# Shaping a minibinder to a Maritalea 2'-5' RNA ligase family protein

The surface covered by this binder combined hydrophobic patches, an acidic loop and an exposed arginine. It belonged to a 2'-5' RNA ligase family protein from Maritalea, and the 63-residue minibinder met it with three helices. All structures and binding changes here were computed by modelling each variant, not measured.

Target sequence: MGSAVSLVARNKSARAITHLWQEVSGFETSPSMPTLNYPPHFTFAMFEHVTGAQLKRQLNEVFKRTKPVRVTFDKIKFFDVEPMVVWAAPVQVPRLLALHHEIHGQVDAAKCRANYLPGKWHPHCTLATQIDPANREAVLRYINAEIGEFDVIFNSIEIIEFSPIEVIKQWRLDL

Starting binder: LKNLTPEQRAAYDEINRKMDRYLTALMEGDGPYEARRSLMDAIEGSDIPEELKEGFLVEMILV

Structure prediction before any mutation:
Amino acid sequence: MGSAVSLVARNKSARAITHLWQEVSGFETSPSMPTLNYPPHFTFAMFEHVTGAQLKRQLNEVFKRTKPVRVTFDKIKFFDVEPMVVWAAPVQVPRLLALHHEIHGQVDAAKCRANYLPGKWHPHCTLATQIDPANREAVLRYINAEIGEFDVIFNSIEIIEFSPIEVIKQWRLDL
Amino acid sequence: LKNLTPEQRAAYDEINRKMDRYLTALMEGDGPYEARRSLMDAIEGSDIPEELKEGFLVEMILV
Repeated sequence: MGSAVSLVARNKSARAITHLWQEVSGFETSPSMPTLNYPPHFTFAMFEHVTGAQLKRQLNEVFKRTKPVRVTFDKIKFFDVEPMVVWAAPVQVPRLLALHHEIHGQVDAAKCRANYLPGKWHPHCTLATQIDPANREAVLRYINAEIGEFDVIFNSIEIIEFSPIEVIKQWRLDL
Repeated sequence: LKNLTPEQRAAYDEINRKMDRYLTALMEGDGPYEARRSLMDAIEGSDIPEELKEGFLVEMILV
């Protein structure tokens, strides 16, 4: 049973990202992000051996005081793997990195997937994880097109377990 | 986890090591293709419960 800590957009501004999900899914062998039944998000930590209940206890005091994060996106980037992973890149990361630091001050680093640890993690909002290799050139042309700036308000912090994805605790963030 | 045979537990631990290698390679851009292939082979070739296999597959999407 896997678990994760996610910053999530549960409001109309998320439609900018779900629109991108629909566009990029056409380059995938099968849709990835649309099949999760989970909103646009940043994953801040991922665990295989920590329960959602344990994470809830560790993080409640931090998340009771956490404020919403407005993120500006203006670029799509990718991790060059096969299948390629495509993601929306935040323009400014200090608020995301500060929240990440707070979370990782409360959880057991030895139990967290290494790529989510401080110093390793790069804020990214995933759009697609299963790009068909035959579509590499087409997806790179799509990525290189200018998308303009848009904002998404991430107004929920959640602890989930998977599979299937189940929200164990949700903190709805107020301005 | 408590109900895994010794062989299933060994496979589960190996898949977790390969997952950590894949996710790290993905973020650093250092050999993620081979790391992903190795991870998928370990998942598909193991006798661990299907629920755990599905969890690893969702984790790879949830990145």

## The exposed arginine and helix 3

The Asp20Tyr/Glu59Pro variant was predicted to bind far more weakly than the starting design. Both original residues formed salt bridges with target Arg113, and the variant could not be placed reliably. Losing both charges and putting proline in helix 3 were plausible causes, but could not be separated.

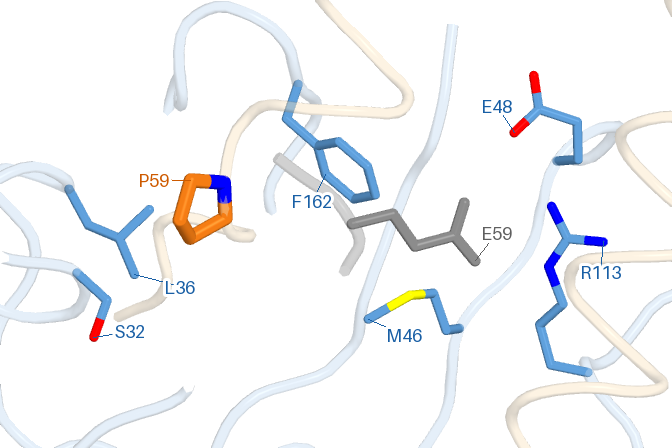
Glu59Pro overlaid on the earlier pose near target Met46, Arg113 and Phe162, with the old side chain gray, the new one orange and target residues blue. Here and below, any dashes link polar atoms that lie close in one sampled model; a bond that most other predictions lack is treated as absent in the text.

For Val58Glu, the computed verdict was destabilizing for binding. Valine had rested against target Phe162, Ser163 and Ile165. Glutamate added a hydrogen bond to Ser163 but lost Ile165, and binder Ile61 and Leu62 also shed contacts, suggesting that this patch preferred a nonpolar partner.

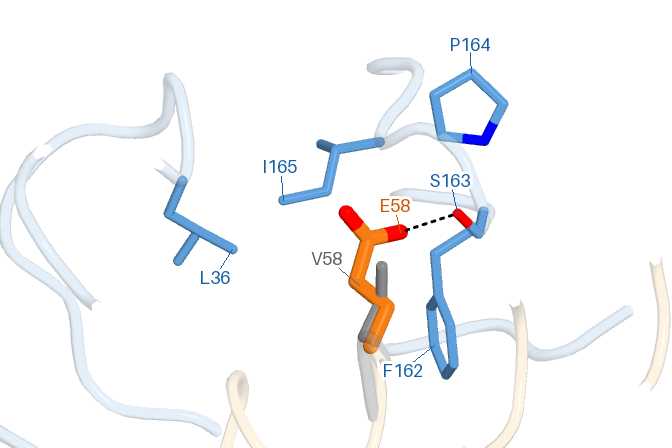
Val58Glu beside target Phe162, Ser163 and Ile165.

Under Leu23Gln, predicted affinity moved downward. Leucine lay against target Arg113 and Asn115, whereas glutamine kept only Asn115. A new hydrogen bond from binder Asp20 to the backbone of target Ala114 apparently did not replace the nonpolar cover on the arginine.

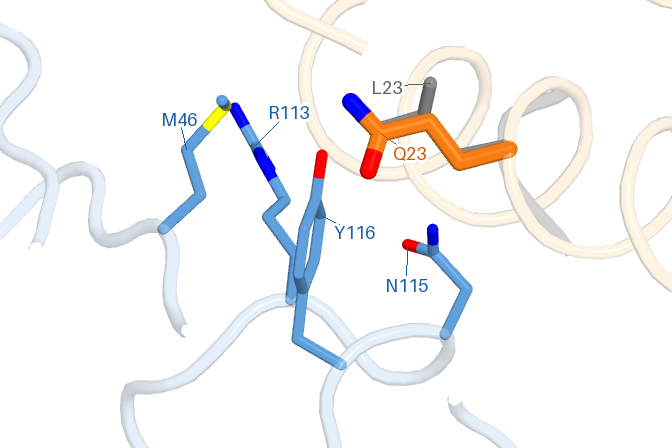
Leu23Gln beside target Arg113 and Asn115.

Glu59Asp/Met60Gln was expected to bind far more weakly than the working design, still the starting sequence. Glu59 had reached target Met46, Phe162 and Arg113, while Met60 only grazed target Thr129. No dependable pose emerged. Aspartate's shorter reach and poorer helix propensity may have mattered, but neither change was tested alone.

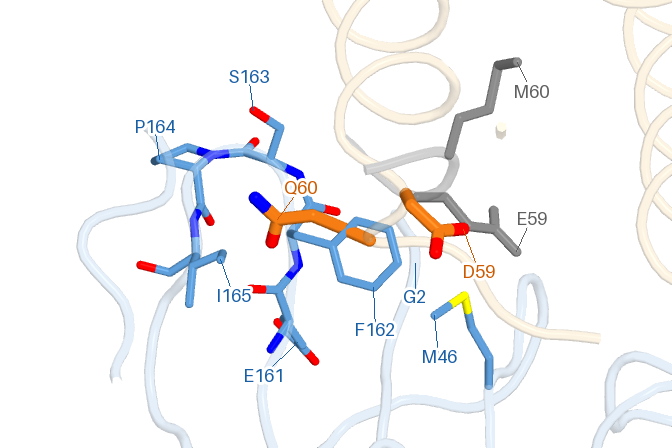
Glu59Asp/Met60Gln overlaid on the earlier pose near target Met46 and Phe162.

Ile61Met was modelled as stabilizing for binding and entered the working design. Both side chains touched target Ser32 and Leu36, and binder Leu62 actually lost its contact with target Met46. Flexible methionine may have fitted more comfortably, though the contacts alone did not explain the gain.

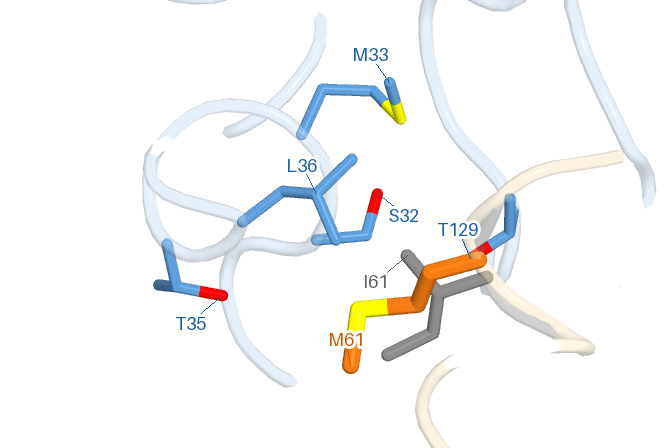
Ile61Met beside target Ser32 and Leu36.

With Met61Lys/Leu62Arg, predicted affinity fell sharply. Met61 had lain against target Ser32 and Leu36, and Leu62 among target Leu36, Ile160 and Phe162. The variant had no reliable placement, probably reflecting the cost of bringing positive charges into this largely hydrophobic site.

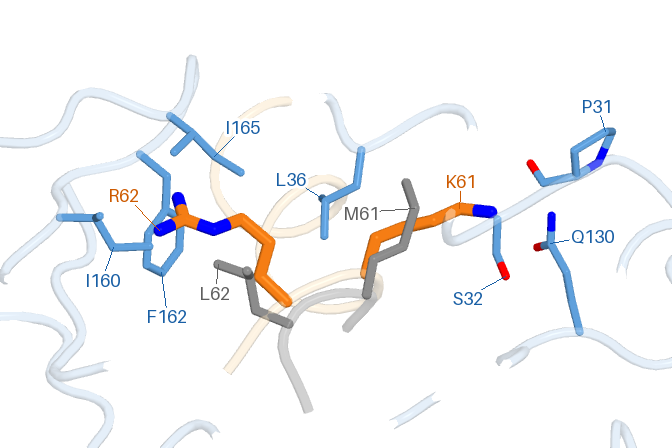
Met61Lys/Leu62Arg overlaid on the earlier pose near target Leu36, Ile160 and Phe162.

The Gly55Ala variant was predicted to bind on par with the working design. Glycine had only skimmed target Phe162 and Ser163. Alanine's methyl group settled against the phenylalanine, but apparently added too little, and glycine was retained.

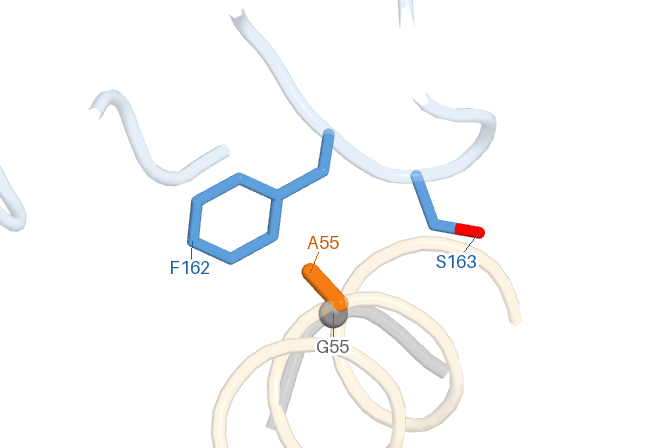
Gly55Ala beside target Phe162 and Ser163.

## The binder's ends and the acidic loop

The computed verdict on Leu1Thr was neutral, and it was not kept. Leucine scarcely reached target His49, and threonine had no consistent partner, as befitted a peripheral position. Binder Val58 lost contact with target Ser163 without evident cost.

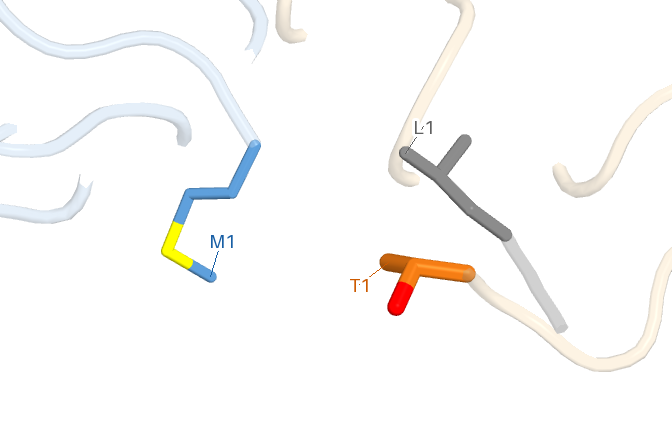
Leu1Thr near target Met1, with the old binder overlaid on the new pose.

Under Leu1Tyr, modelled affinity declined. The ring made fuller contact with target His49, and binder Val63 gained target His124, but binder Tyr12 stopped packing against target Glu48. The bulkier residue may have disturbed its neighbours.

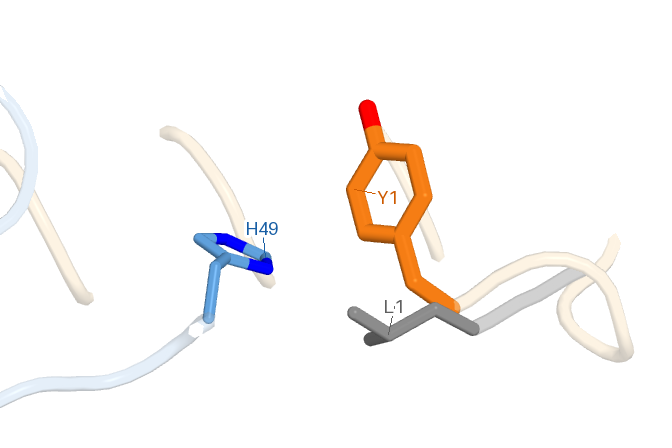
Leu1Tyr beside target His49.

Tyr33Arg/Val63Met was expected to bind more strongly, and both changes joined Met61 in the working design. Tyr33 had simply leaned on target Glu82, while arginine formed salt bridges with target Asp80 and Glu82 and touched Val81, despite the target's nearby Arg136.

At the binder's tail, Val63's backbone hydrogen bond to target Thr126 gave way to Met63 backbone bonds with target Tyr116 and His124, plus packing against Phe79. Binder Leu62 added a backbone bond to target His41 and contact with Ile165. Charge pairing, a better seated tail, or both could have supplied the gain.

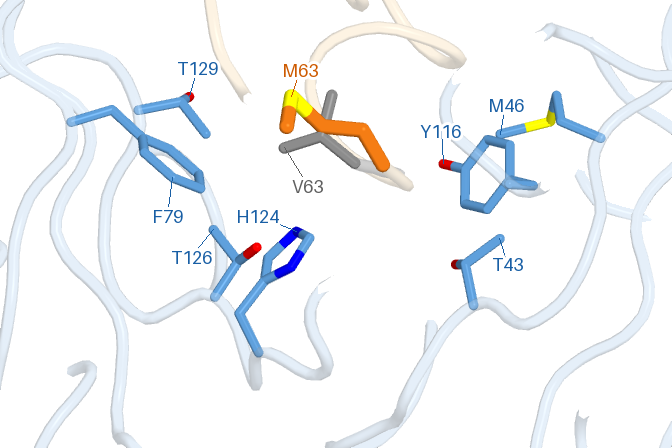
Val63Met among target Phe79, Tyr116, His124 and Thr126.

## Helices 1 and 2

Asn16Lys/Met27Thr came out as destabilizing in the prediction. Position 16 traded hydrogen bonds to target Arg113 for a salt bridge with target Glu48, and binder Tyr12 lost its hold on target Glu48 and His49. Thr27 touched target Lys120 instead of methionine's partners Phe79, His122 and His124. Either set of losses could have outweighed the new bridge.

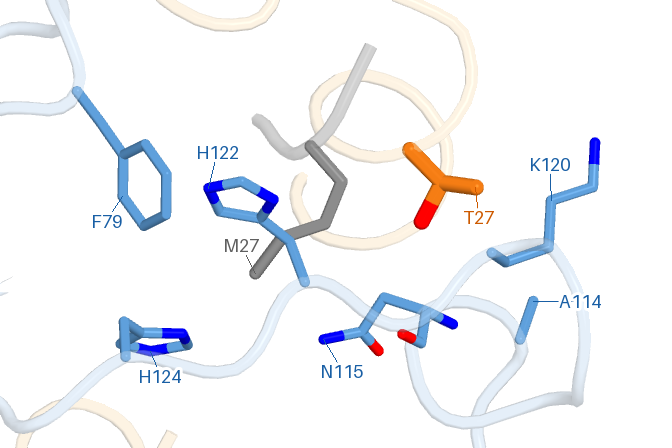
Met27Thr near target Phe79, Lys120, His122 and His124.

With Asp20His, computed affinity dropped. Histidine lay against target Arg113 and hydrogen bonded to both it and the backbone of target Ala114. However, the salt bridge disappeared, as did binder Asn16's backbone bond to that arginine. The negative charge seemed worth more than the added contacts.

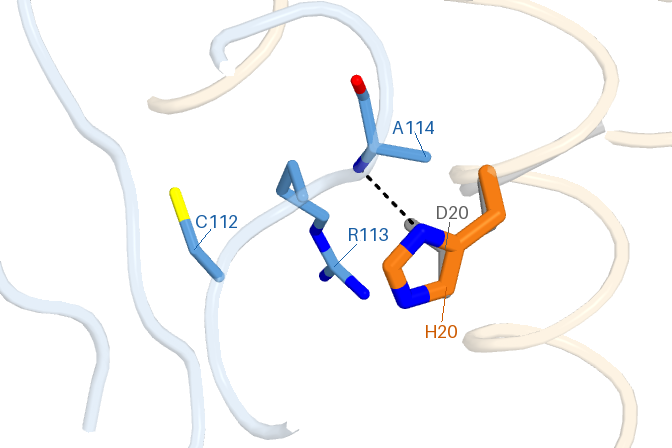
Asp20His beside target Arg113 and Ala114.

The Asn16Met/Arg36Asn variant was predicted to bind far more weakly than the working design. Met16 touched target Glu48 and Arg113 without asparagine's hydrogen bonds, and binder Tyr12 again lost its partners. Asn36 kept target Val81 and Pro83, adding Glu82 and a bond to the Pro83 backbone. The visible losses lay around position 16, but either change could have contributed.

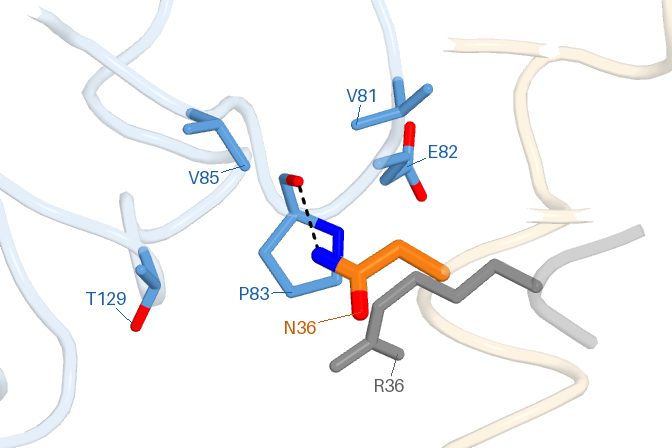
Arg36Asn beside target Val81, Glu82 and Pro83.

## Around target Glu48 and the acidic loop

For Phe56Trp/Glu59Ala, the modelled verdict was neutral, leaving the working design unchanged. Either ring at position 56 only brushed target Glu48 and Arg113. Ala59 still met target Met46 and Phe162 but gave up the Arg113 salt bridge, and binder Asn16 and Leu23 also lost contacts with that arginine. Relief of repulsion from target Glu48 may have compensated.

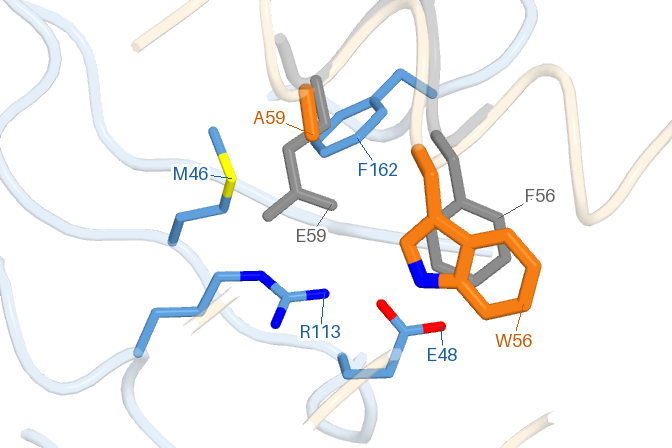
Phe56Trp/Glu59Ala near target Met46, Glu48, Arg113 and Phe162.

Under Tyr12Phe/Arg33Gln, predicted affinity hardly moved, and neither change was adopted. Phe12 kept target His49 but lost Glu48. Gln33 replaced the salt bridges with packing against target Glu82 and a hydrogen bond to its backbone. Unless the changes offset each other, neither the hydroxyl nor the positive charge appeared essential.

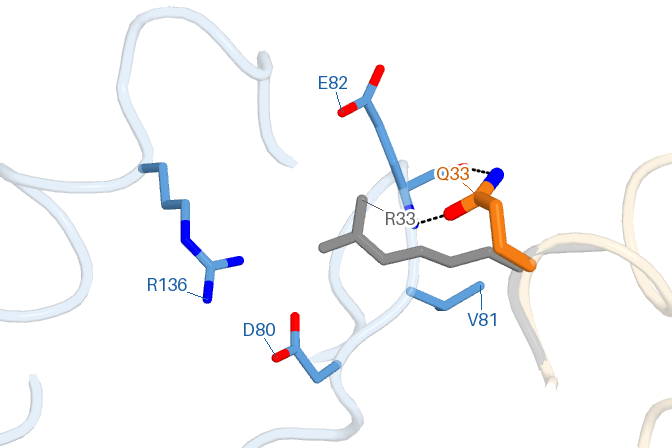
Arg33Gln beside target Asp80, Glu82 and Arg136.

Arg33Trp/Glu59Arg was expected to weaken binding. Tryptophan covered target Asp80, Val81 and Glu82 and bonded to the Asp80 backbone, but could form no salt bridges. Arg59 turned attraction to target Arg113 into likely repulsion, and binder Asn16 and Met19 lost contacts there. Either change could have been responsible.

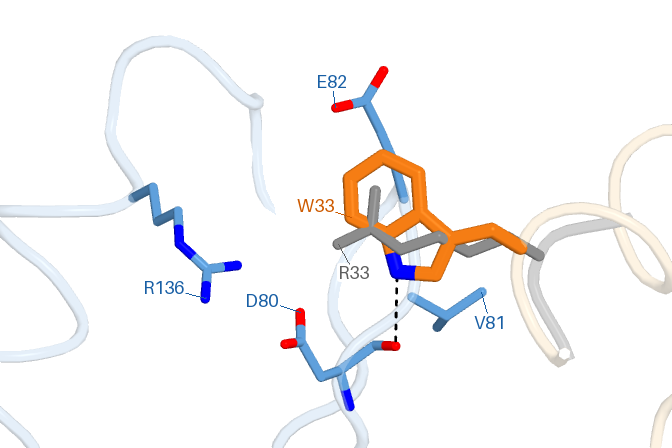
Arg33Trp beside target Asp80, Val81 and Glu82.

Arg36Val was computed to destabilize binding. Valine kept target Val81 and Pro83 and added Glu82. Other contacts appeared too, but binder Asn16, Met27 and Pro32 each lost an interaction. These mixed shifts gave no clear explanation, although valine's low helix propensity may have played a part.

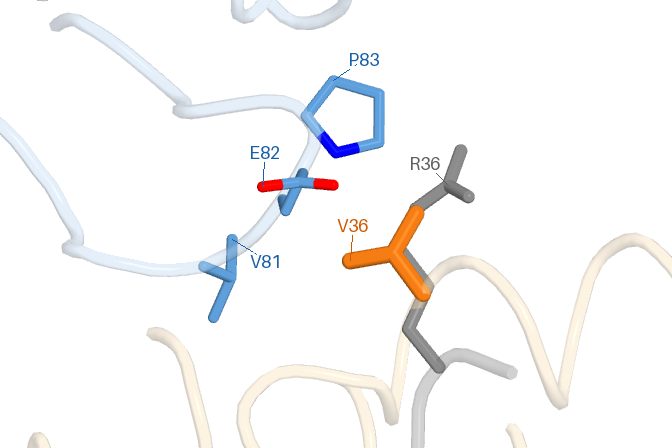
Arg36Val beside target Val81, Glu82 and Pro83.

## The interface as a whole

The best design was Tyr33Arg/Ile61Met/Val63Met, with a confidently modelled interface and far better predicted binding than the start.

Final binder: LKNLTPEQRAAYDEINRKMDRYLTALMEGDGPREARRSLMDAIEGSDIPEELKEGFLVEMMLM

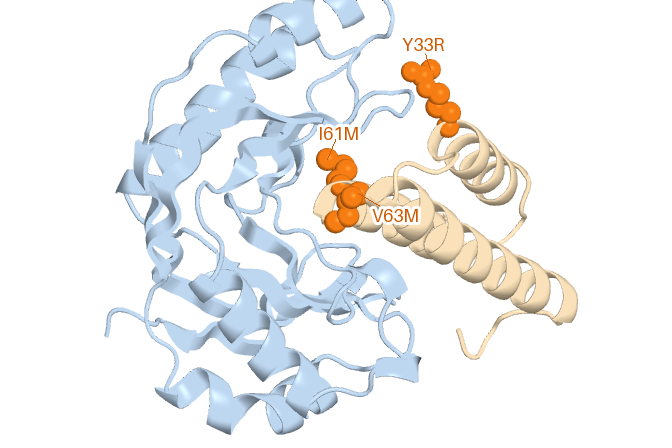
The final complex, with the target pale blue, the binder pale orange and the side chains changed from the start as orange spheres.

The predictions favored a nonpolar C-terminal stretch on the binder: Val58 and Leu62 against target Phe162 and Ile165, Met61 against target Leu36, and Met63 against target Phe79, secured by backbone hydrogen bonds. On helix 1, they favored surrounding target Arg113 with hydrogen-bonding Asn16, acidic Asp20 and hydrophobic Leu23, while Met27 reached target Phe79. Facing the acidic loop, they favored keeping binder Arg36, with arginine or possibly glutamine at position 33. The evidence for positions 16, 27, 33, 62 and 63 came only from paired changes.

Binder positions 55 and 56 looked more forgiving, and alanine appeared acceptable at 59. The predictions argued against charges at 58, 61 and 62, tyrosine at position 1, and variants with proline, aspartate or arginine at 59. Extra contacts often failed to help when they displaced existing ones.